Q: How does a binder hold on to a surface where lysines and arginines lie among hydrophobic side chains and exposed loop backbone? That is the problem at this site on a bacterial dihydrofolate reductase.

The target sequence is: MNILLIAAISADGRIAKSADQLANWTSKEDKRFFVSKTKEAGALIMGRKTYDTIGRPLPNRLNIIMSREADESKNIHGELEYTAKSPVEIIEELKARGFSSVVIGGGTSIYSLFLKEGLVTDLYLTVESILFGSGVPLVDNAPQLKLDLQTVEKIGEQSVLLHYKVTL

The starting minibinder, 65 residues long, is: SEKEDNERELLMFGVLRVIQSVLSKGRITKAEADRYRREVHDARASKKPTFSIIVQGVRLTFPLN

The predicted pose of the binder on its target:
């Protein structure tokens, strides 16, 4: 199963200037990549804070929202599932449901959880032409991992899309 | 078409960005932001050509197609 961590980062490696600005500062080219890739996968996992900035499930894909206070009465069959399950349990259930890939859409704690469990197979990083100087990190307390560079692509005028595979 | 649907979703992300920005600056309440998020999703699904929010008495209008 392909488990794709997708993130946009500033030139100094931040996913946001502050926790209040999660996921809304990136280029349209990054957003176009995210929309296309998550629809292709058919499933998207994100944290509650990231989901709150979107407000509703993104259409035409299964949205899985990780929260310690998951309220399953708010689930929408085939569209939106709240869960307090572990990354491993979520992935095993997706495999059993016939998914061949899933996107990890952040934020920091969700990226870190999936990396810590050794589940992530691919990283897609959009590097944007902005320095935050401080801000929210991509990962926190994640293991050191070796990455194998697959592609480097300039997207639009000001962004670079990097694709890595995660090695042992 | 899927391509047109993707472009409408991209335009909706632009509106969601503004909603989050004005919320974080205290220019709208959390309740107003939650309502605008629901409404822009509905406007996208209904293929409305535009969407508007009101920020401190000023109407802001955005294309959705």
């Amino acid at each position: 199963m392909n488990i794709l961590l997708i993130a946009a980062i500033s030139a100094d490696g931040r996913i946001a200037k502050s926790a209040d600005q999660l996921a809304n500062w990136t280029s349209k080219e990054d957003k176009r990549f995210f929309v296309s890739k998550t629809k292709e996968a058919g499933a998207l996992i994100m944290g509650r804070k990231t989901y709150d900035t979107i407000g509703r499930p993104l259409p035409n894909r299964l949205n899985i929202i990780m929260s310690r206070e998951a309220d399953e009465s708010k689930n929408i069959h085939g569209e939106l599932e709240y869960t307090a399950k572990s990354p491993v349990e979520i992935i095993e259930e997706l495999k059993a449901r016939g998914f061949s890939s899933v996107v990890i859409g952040g934020g920091t704690s969700i990226y870190s959880l999936f990396l810590k469990e050794g589940l992530v197979t691919d990283l897609y990083l959009t590097v944007e032409s902005i320095l935050f100087g401080s801000g929210v990190p991509l990962v926190d307390n994640a293991p050191q991992l070796k990455l194998d560079l697959q592609t480097v692509e300039k997207i639009g005028e000001q962004s670079v899309l990097l694709h890595y595979k995660v090695t042992l | 078409s899927e391509k047109e649907d993707n472009e409408r979703e991209l335009l909706m992300f632009g509106v969601l960005r503004v909603i989050q920005s004005v919320l974080s600056k205290g220019r709208i309440t959390k309740a107003e932001a939650d309502r605008y998020r629901r409404e822009v999703h509905d406007a996208r699904a209904s293929k409305k050509p535009t969407f508007s929010i009101i920020v401190q008495g000023v109407r802001l209008t955005f294309p959705l197609n």

A: It has to accommodate charge, shape and hydrogen bonding together, here using two helices. Every structure and outcome that follows is a computed prediction, not a laboratory measurement. Each mutant is made from and compared with the incumbent, the best design so far.

Q: How would you describe the impact of the binder change F13L on binding?

A: Negative, most likely. In the first helix, F13 rests against target K31, V35 and L58. With leucine, no reliable binding arrangement emerges, suggesting that this design depends on the ring's bulk.

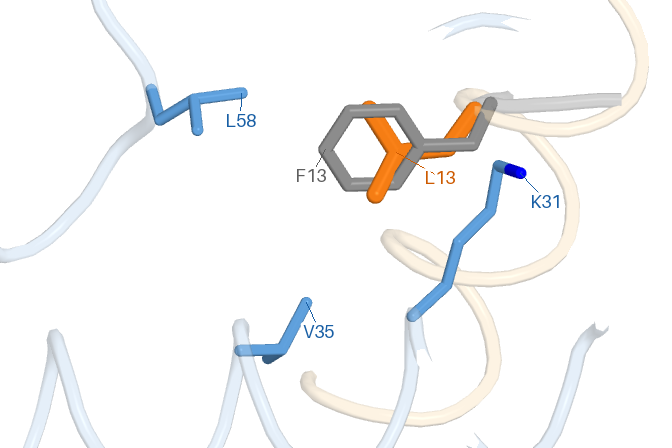
F13L beside target K31, V35 and L58, with the old side chain gray, the new one orange and target residues blue. Here and below, any dashes link polar atoms that lie close in one sampled model; the text goes by what most predictions agree on, which may be fewer bonds.

Q: What does R37H do to affinity?

A: It is predicted to reduce it. From the second helix, R37 hydrogen-bonds to the backbone of target D52 and touches T53 and G55. The mutant's placement is uncertain, perhaps because histidine cannot reach that far.

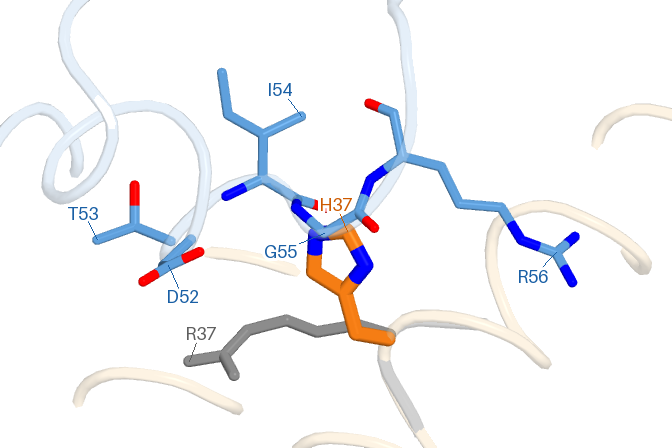
R37H overlaid on the earlier pose, near target D52, T53 and G55.

Q: How does Q20K alter the way the binder recognises the target?

A: Predicted recognition worsens. Binder Q20, in the first helix, hydrogen-bonds to the backbone of target D20. Lysine replaces that neutral amide with a longer, charged group that may fit poorly, and the complex becomes uncertain.

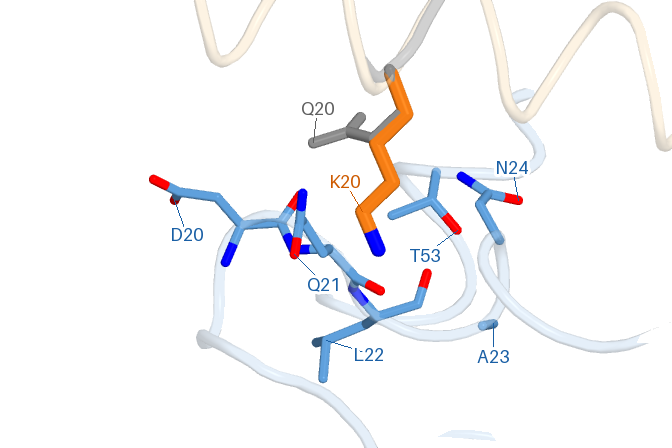
Q20K overlaid on the earlier pose, near target D20, Q21 and A23.

Q: Does E9R cost anything in binding?

A: Yes, binding is expected to suffer. E9, in the first helix, forms salt bridges with target K39 and R61 while touching V35 and P59. Arginine probably turns attraction into repulsion, and the mutant has no dependable placement.

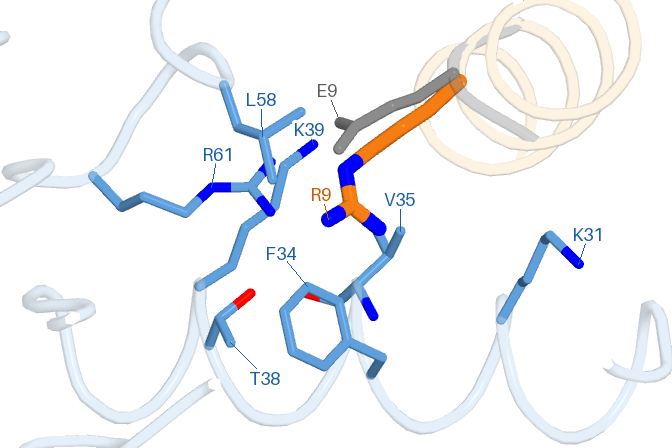
E9R overlaid on the earlier pose, near target V35, K39 and R61.

Q: Does E9K render the binder less effective?

A: Yes, in the prediction, with no convincing complex. Lysine would also face target K39 and R61 with a positive charge, so the trouble seems to go beyond arginine's shape.

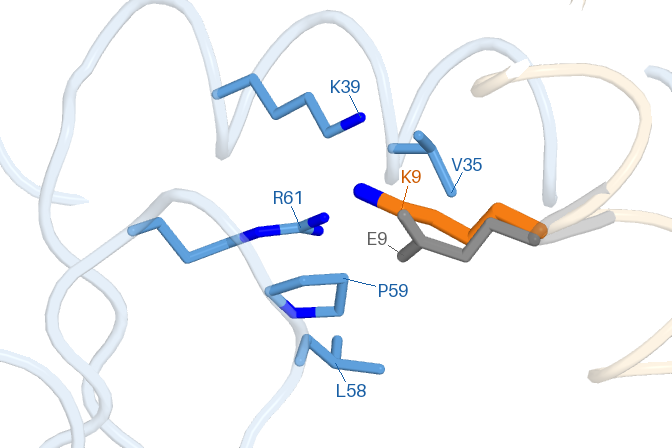
E9K overlaid on the earlier pose, near target K39, P59 and R61.

Q: What impact does D42E have on binding?

A: Negligible, most likely, so the incumbent stays. Either acid at this second-helix position forms a salt bridge with target R56, whose flexible side chain presumably accommodates the extra length.

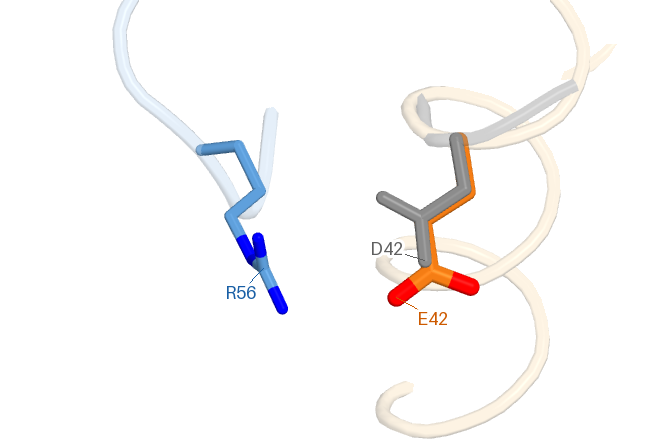
D42E beside target R56.

Q: What happens to affinity with M12G?

A: Predicted affinity falls, and the binding arrangement is unclear. Binder M12 only grazes target L58, so contacts explain little. Glycine's flexibility may destabilise the first helix.

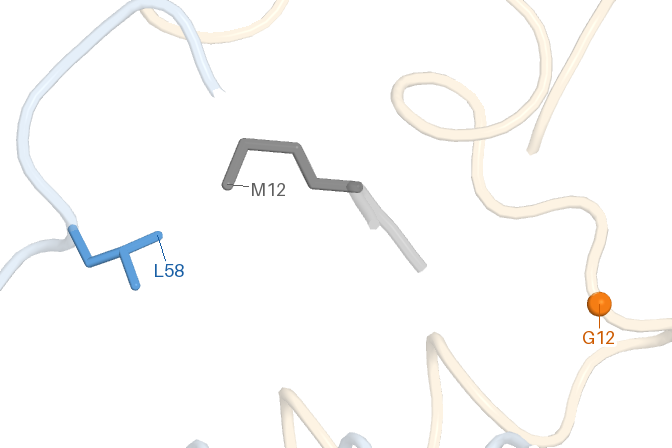
M12G overlaid on the earlier pose, near target L58.

Q: How does R37I affect recognition?

A: Modelled recognition worsens, leaving no trustworthy fit. Isoleucine's short, branched hydrocarbon cannot replace arginine's hydrogen bond to the backbone of target D52, which may account for the loss.

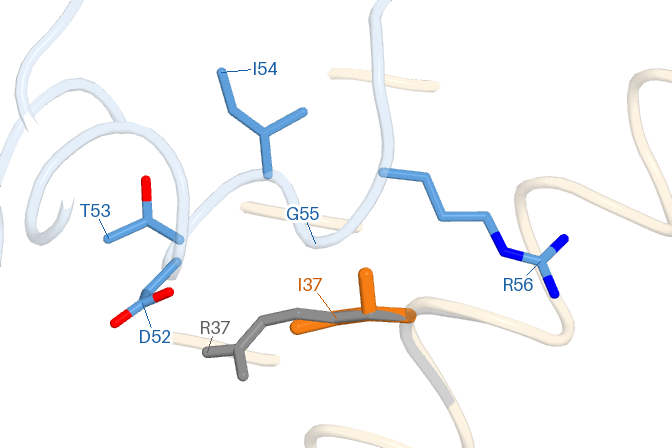
R37I overlaid on the earlier pose, near target D52, T53 and G55.

Q: Is there a binding cost to E7I?

A: Yes, a loss is predicted. E7, in the first helix, makes a salt bridge with target R32. Isoleucine has no charge to offer, which may be why the mutant cannot be placed reliably.

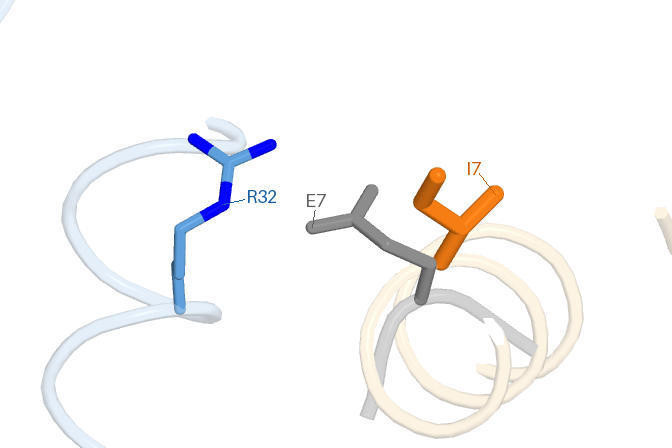
E7I overlaid on the earlier pose, near target R32.

Q: Does R44P make the binder less effective?

A: Yes, that is the expectation, and the complex is poorly defined. Binder R44 lies against target P59. Proline removes that long side chain and, lacking a backbone amide hydrogen, may also distort the second helix.

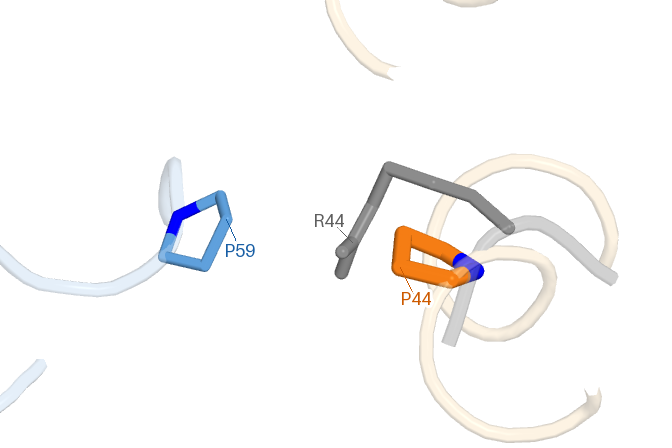
R44P overlaid on the earlier pose, near target P59.

Q: How would you describe the effect of R37N?

A: Negative, by prediction, with no secure placement. Asparagine can donate hydrogen bonds, but is probably too short to meet the backbone of target D52 as arginine does.

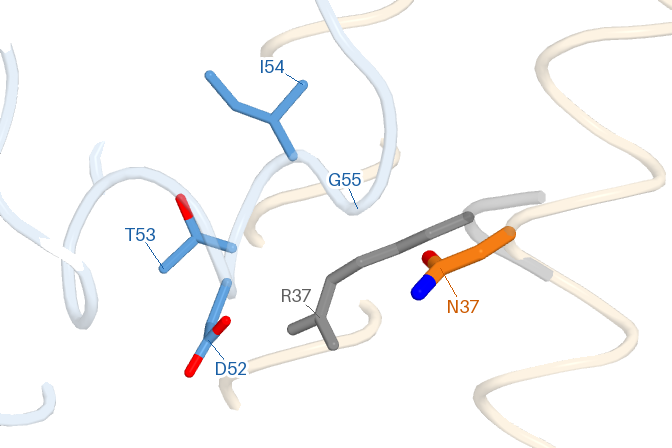
R37N beside target D52, T53, I54 and G55.

Q: What does L16V do to affinity?

A: It lowers the expected affinity. L16, in the first helix, nestles against target I54, whereas the mutant's fit is doubtful. Valine is also hydrophobic, but it is shorter and less suited to helices, and either could matter.

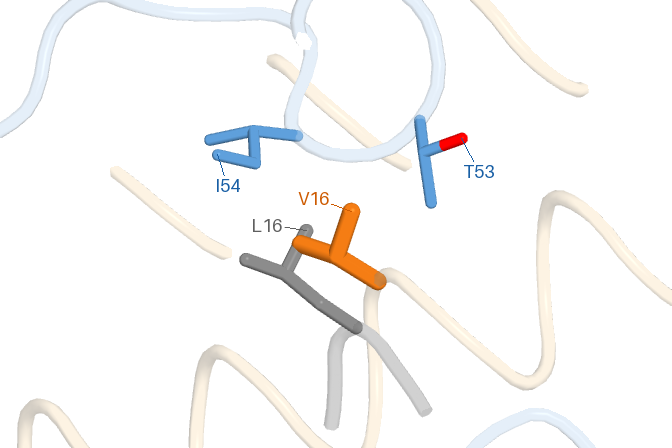
L16V beside target T53 and I54.

Q: How does recognition respond to E7Q?

A: It is predicted to worsen, with no clear docking arrangement. Glutamine keeps roughly glutamate's shape but cannot form the salt bridge with target R32. Together with E7I, this points to the charge itself.

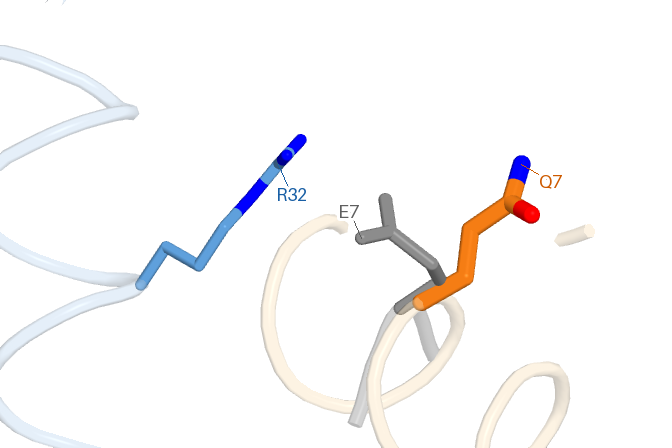
E7Q beside target R32.

Q: Does E9Q cost any binding?

A: Yes, computed binding weakens and the placement becomes unreliable. A neutral amide gives up the salt bridges to target K39 and R61. Avoiding repulsion apparently is not enough, and this position seems to need an acid.

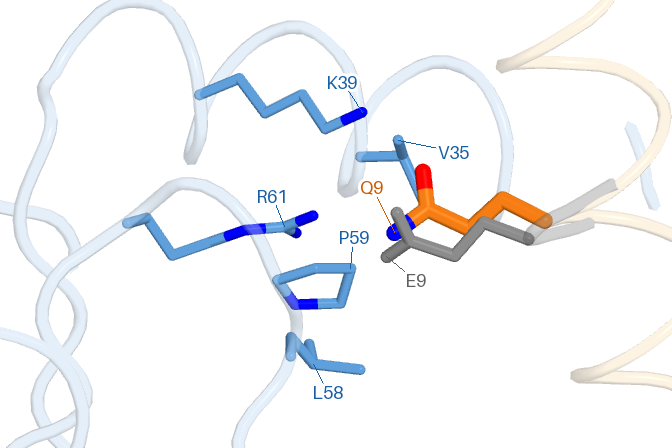
E9Q overlaid on the earlier pose, near target V35, K39 and R61.

Q: Is the binder less effective with R37Q?

A: Yes, as modelled, and no firm arrangement appears. Glutamine reaches farther than asparagine, yet fares poorly too, as do histidine and isoleucine. Arginine's length and charged, hydrogen-donating tip seem to suit the target backbone around D52.

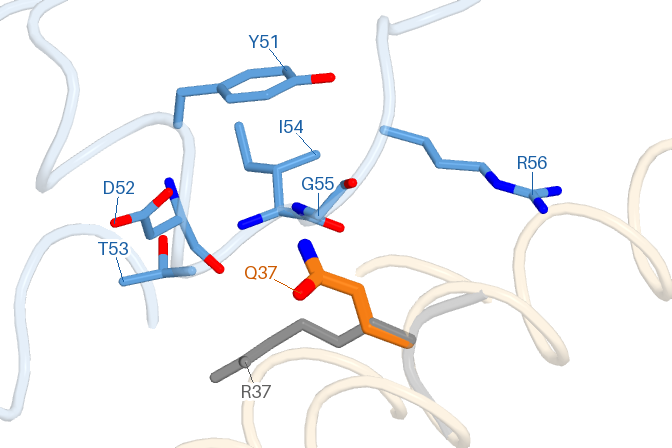
R37Q overlaid on the earlier pose, near target D52, T53 and G55.

Q: What is the impact of L10T on binding?

A: Strongly positive in the prediction, and this mutant becomes the incumbent. Threonine, in the first helix, touches the same target residues as leucine: K28, K31 and R32. The differences lie elsewhere. Binder E7 gains a salt bridge with target K28, binder F13 moves from target V35 and L58 to F34 and I54, and binder R17 loses its hydrogen bond to the backbone of target N24. A smaller, polar side chain may suit these charged neighbours and let the helix settle differently.

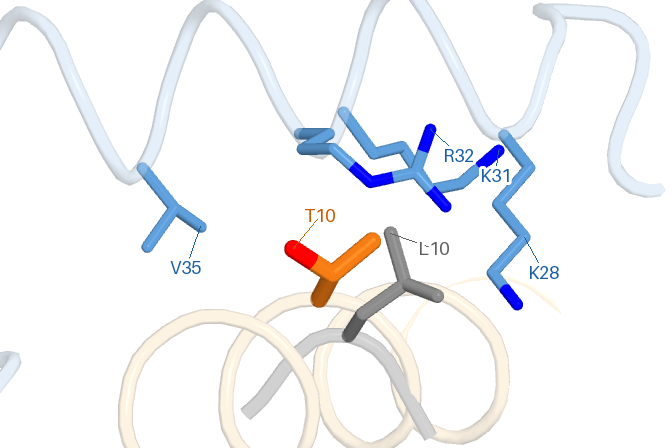
L10T beside target K28, K31, R32 and V35.

Q: What does adding L11N do to affinity?

A: It raises predicted affinity, and the change is carried forward with L10T. In the first helix, L11 scarcely brushes target K28, whereas asparagine hydrogen-bonds to it. An amide oxygen is a natural partner for lysine's charged tip, which plausibly explains the gain.

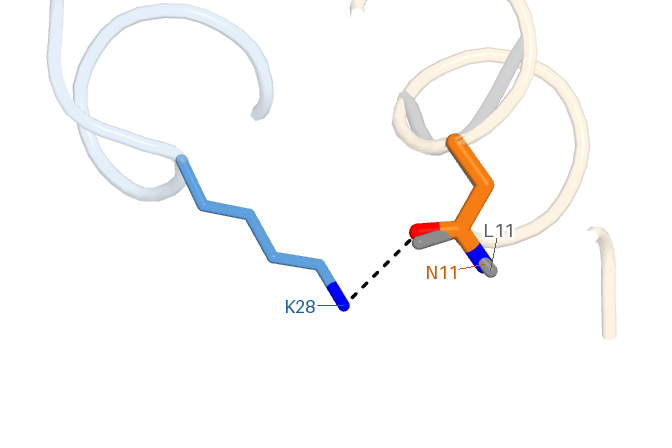
L11N beside target K28.

Q: How does F13L alter recognition in the L10T/L11N incumbent?

A: Predicted recognition improves, so this change is kept as well. Leucine retains the contact with target K31 but gives up those with F34 and I54. Meanwhile, binder R17 comes to touch and hydrogen-bond with target T26, although it also sits near the like charge of target K31. Removing the ring may allow that new bond. The same change fares worse in the starting design, so its value appears to depend on its neighbours.

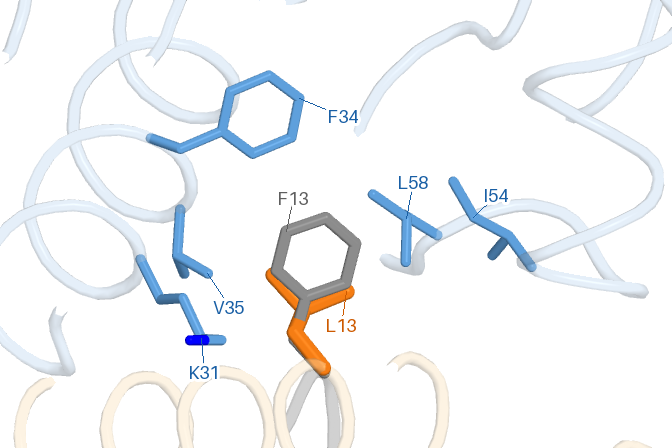
F13L beside target K31, F34 and I54.

Q: Which design is best overall?

A: L10T/L11N/F13L, which is predicted to bind far better than the start and has a confidently modelled interface.

Its sequence is: SEKEDNERETNMLGVLRVIQSVLSKGRITKAEADRYRREVHDARASKKPTFSIIVQGVRLTFPLN

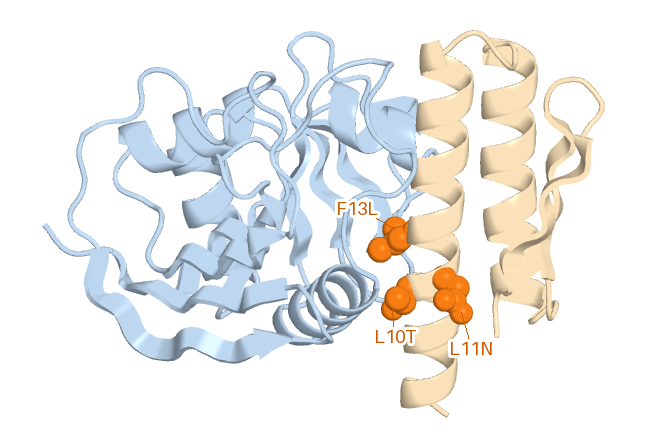
The whole final complex, with the target pale blue, the binder pale orange and the L10T/L11N/F13L side chains as orange spheres.

Q: What does this target want from a binder?

A: The predictions favor acids facing its basic residues: binder E7 against target K28 and R32, binder E9 against target K39 and R61, and either aspartate or glutamate at binder position 42 against target R56. They also favor arginine at binder position 37 to reach the target backbone at D52 and T53, leucine at 16 against target I54, and glutamine over lysine at binder position 20.

Near target K28, small polar side chains are preferred to leucine, namely threonine at binder position 10 and asparagine at 11. With those in place, leucine is favored over phenylalanine at 13.

Judging from mutants of the starting design, the things to avoid in the binder are neutralising E7, neutralising or reversing E9, shortening R37 or L16, and putting glycine at 12 or proline at 44 into the helices.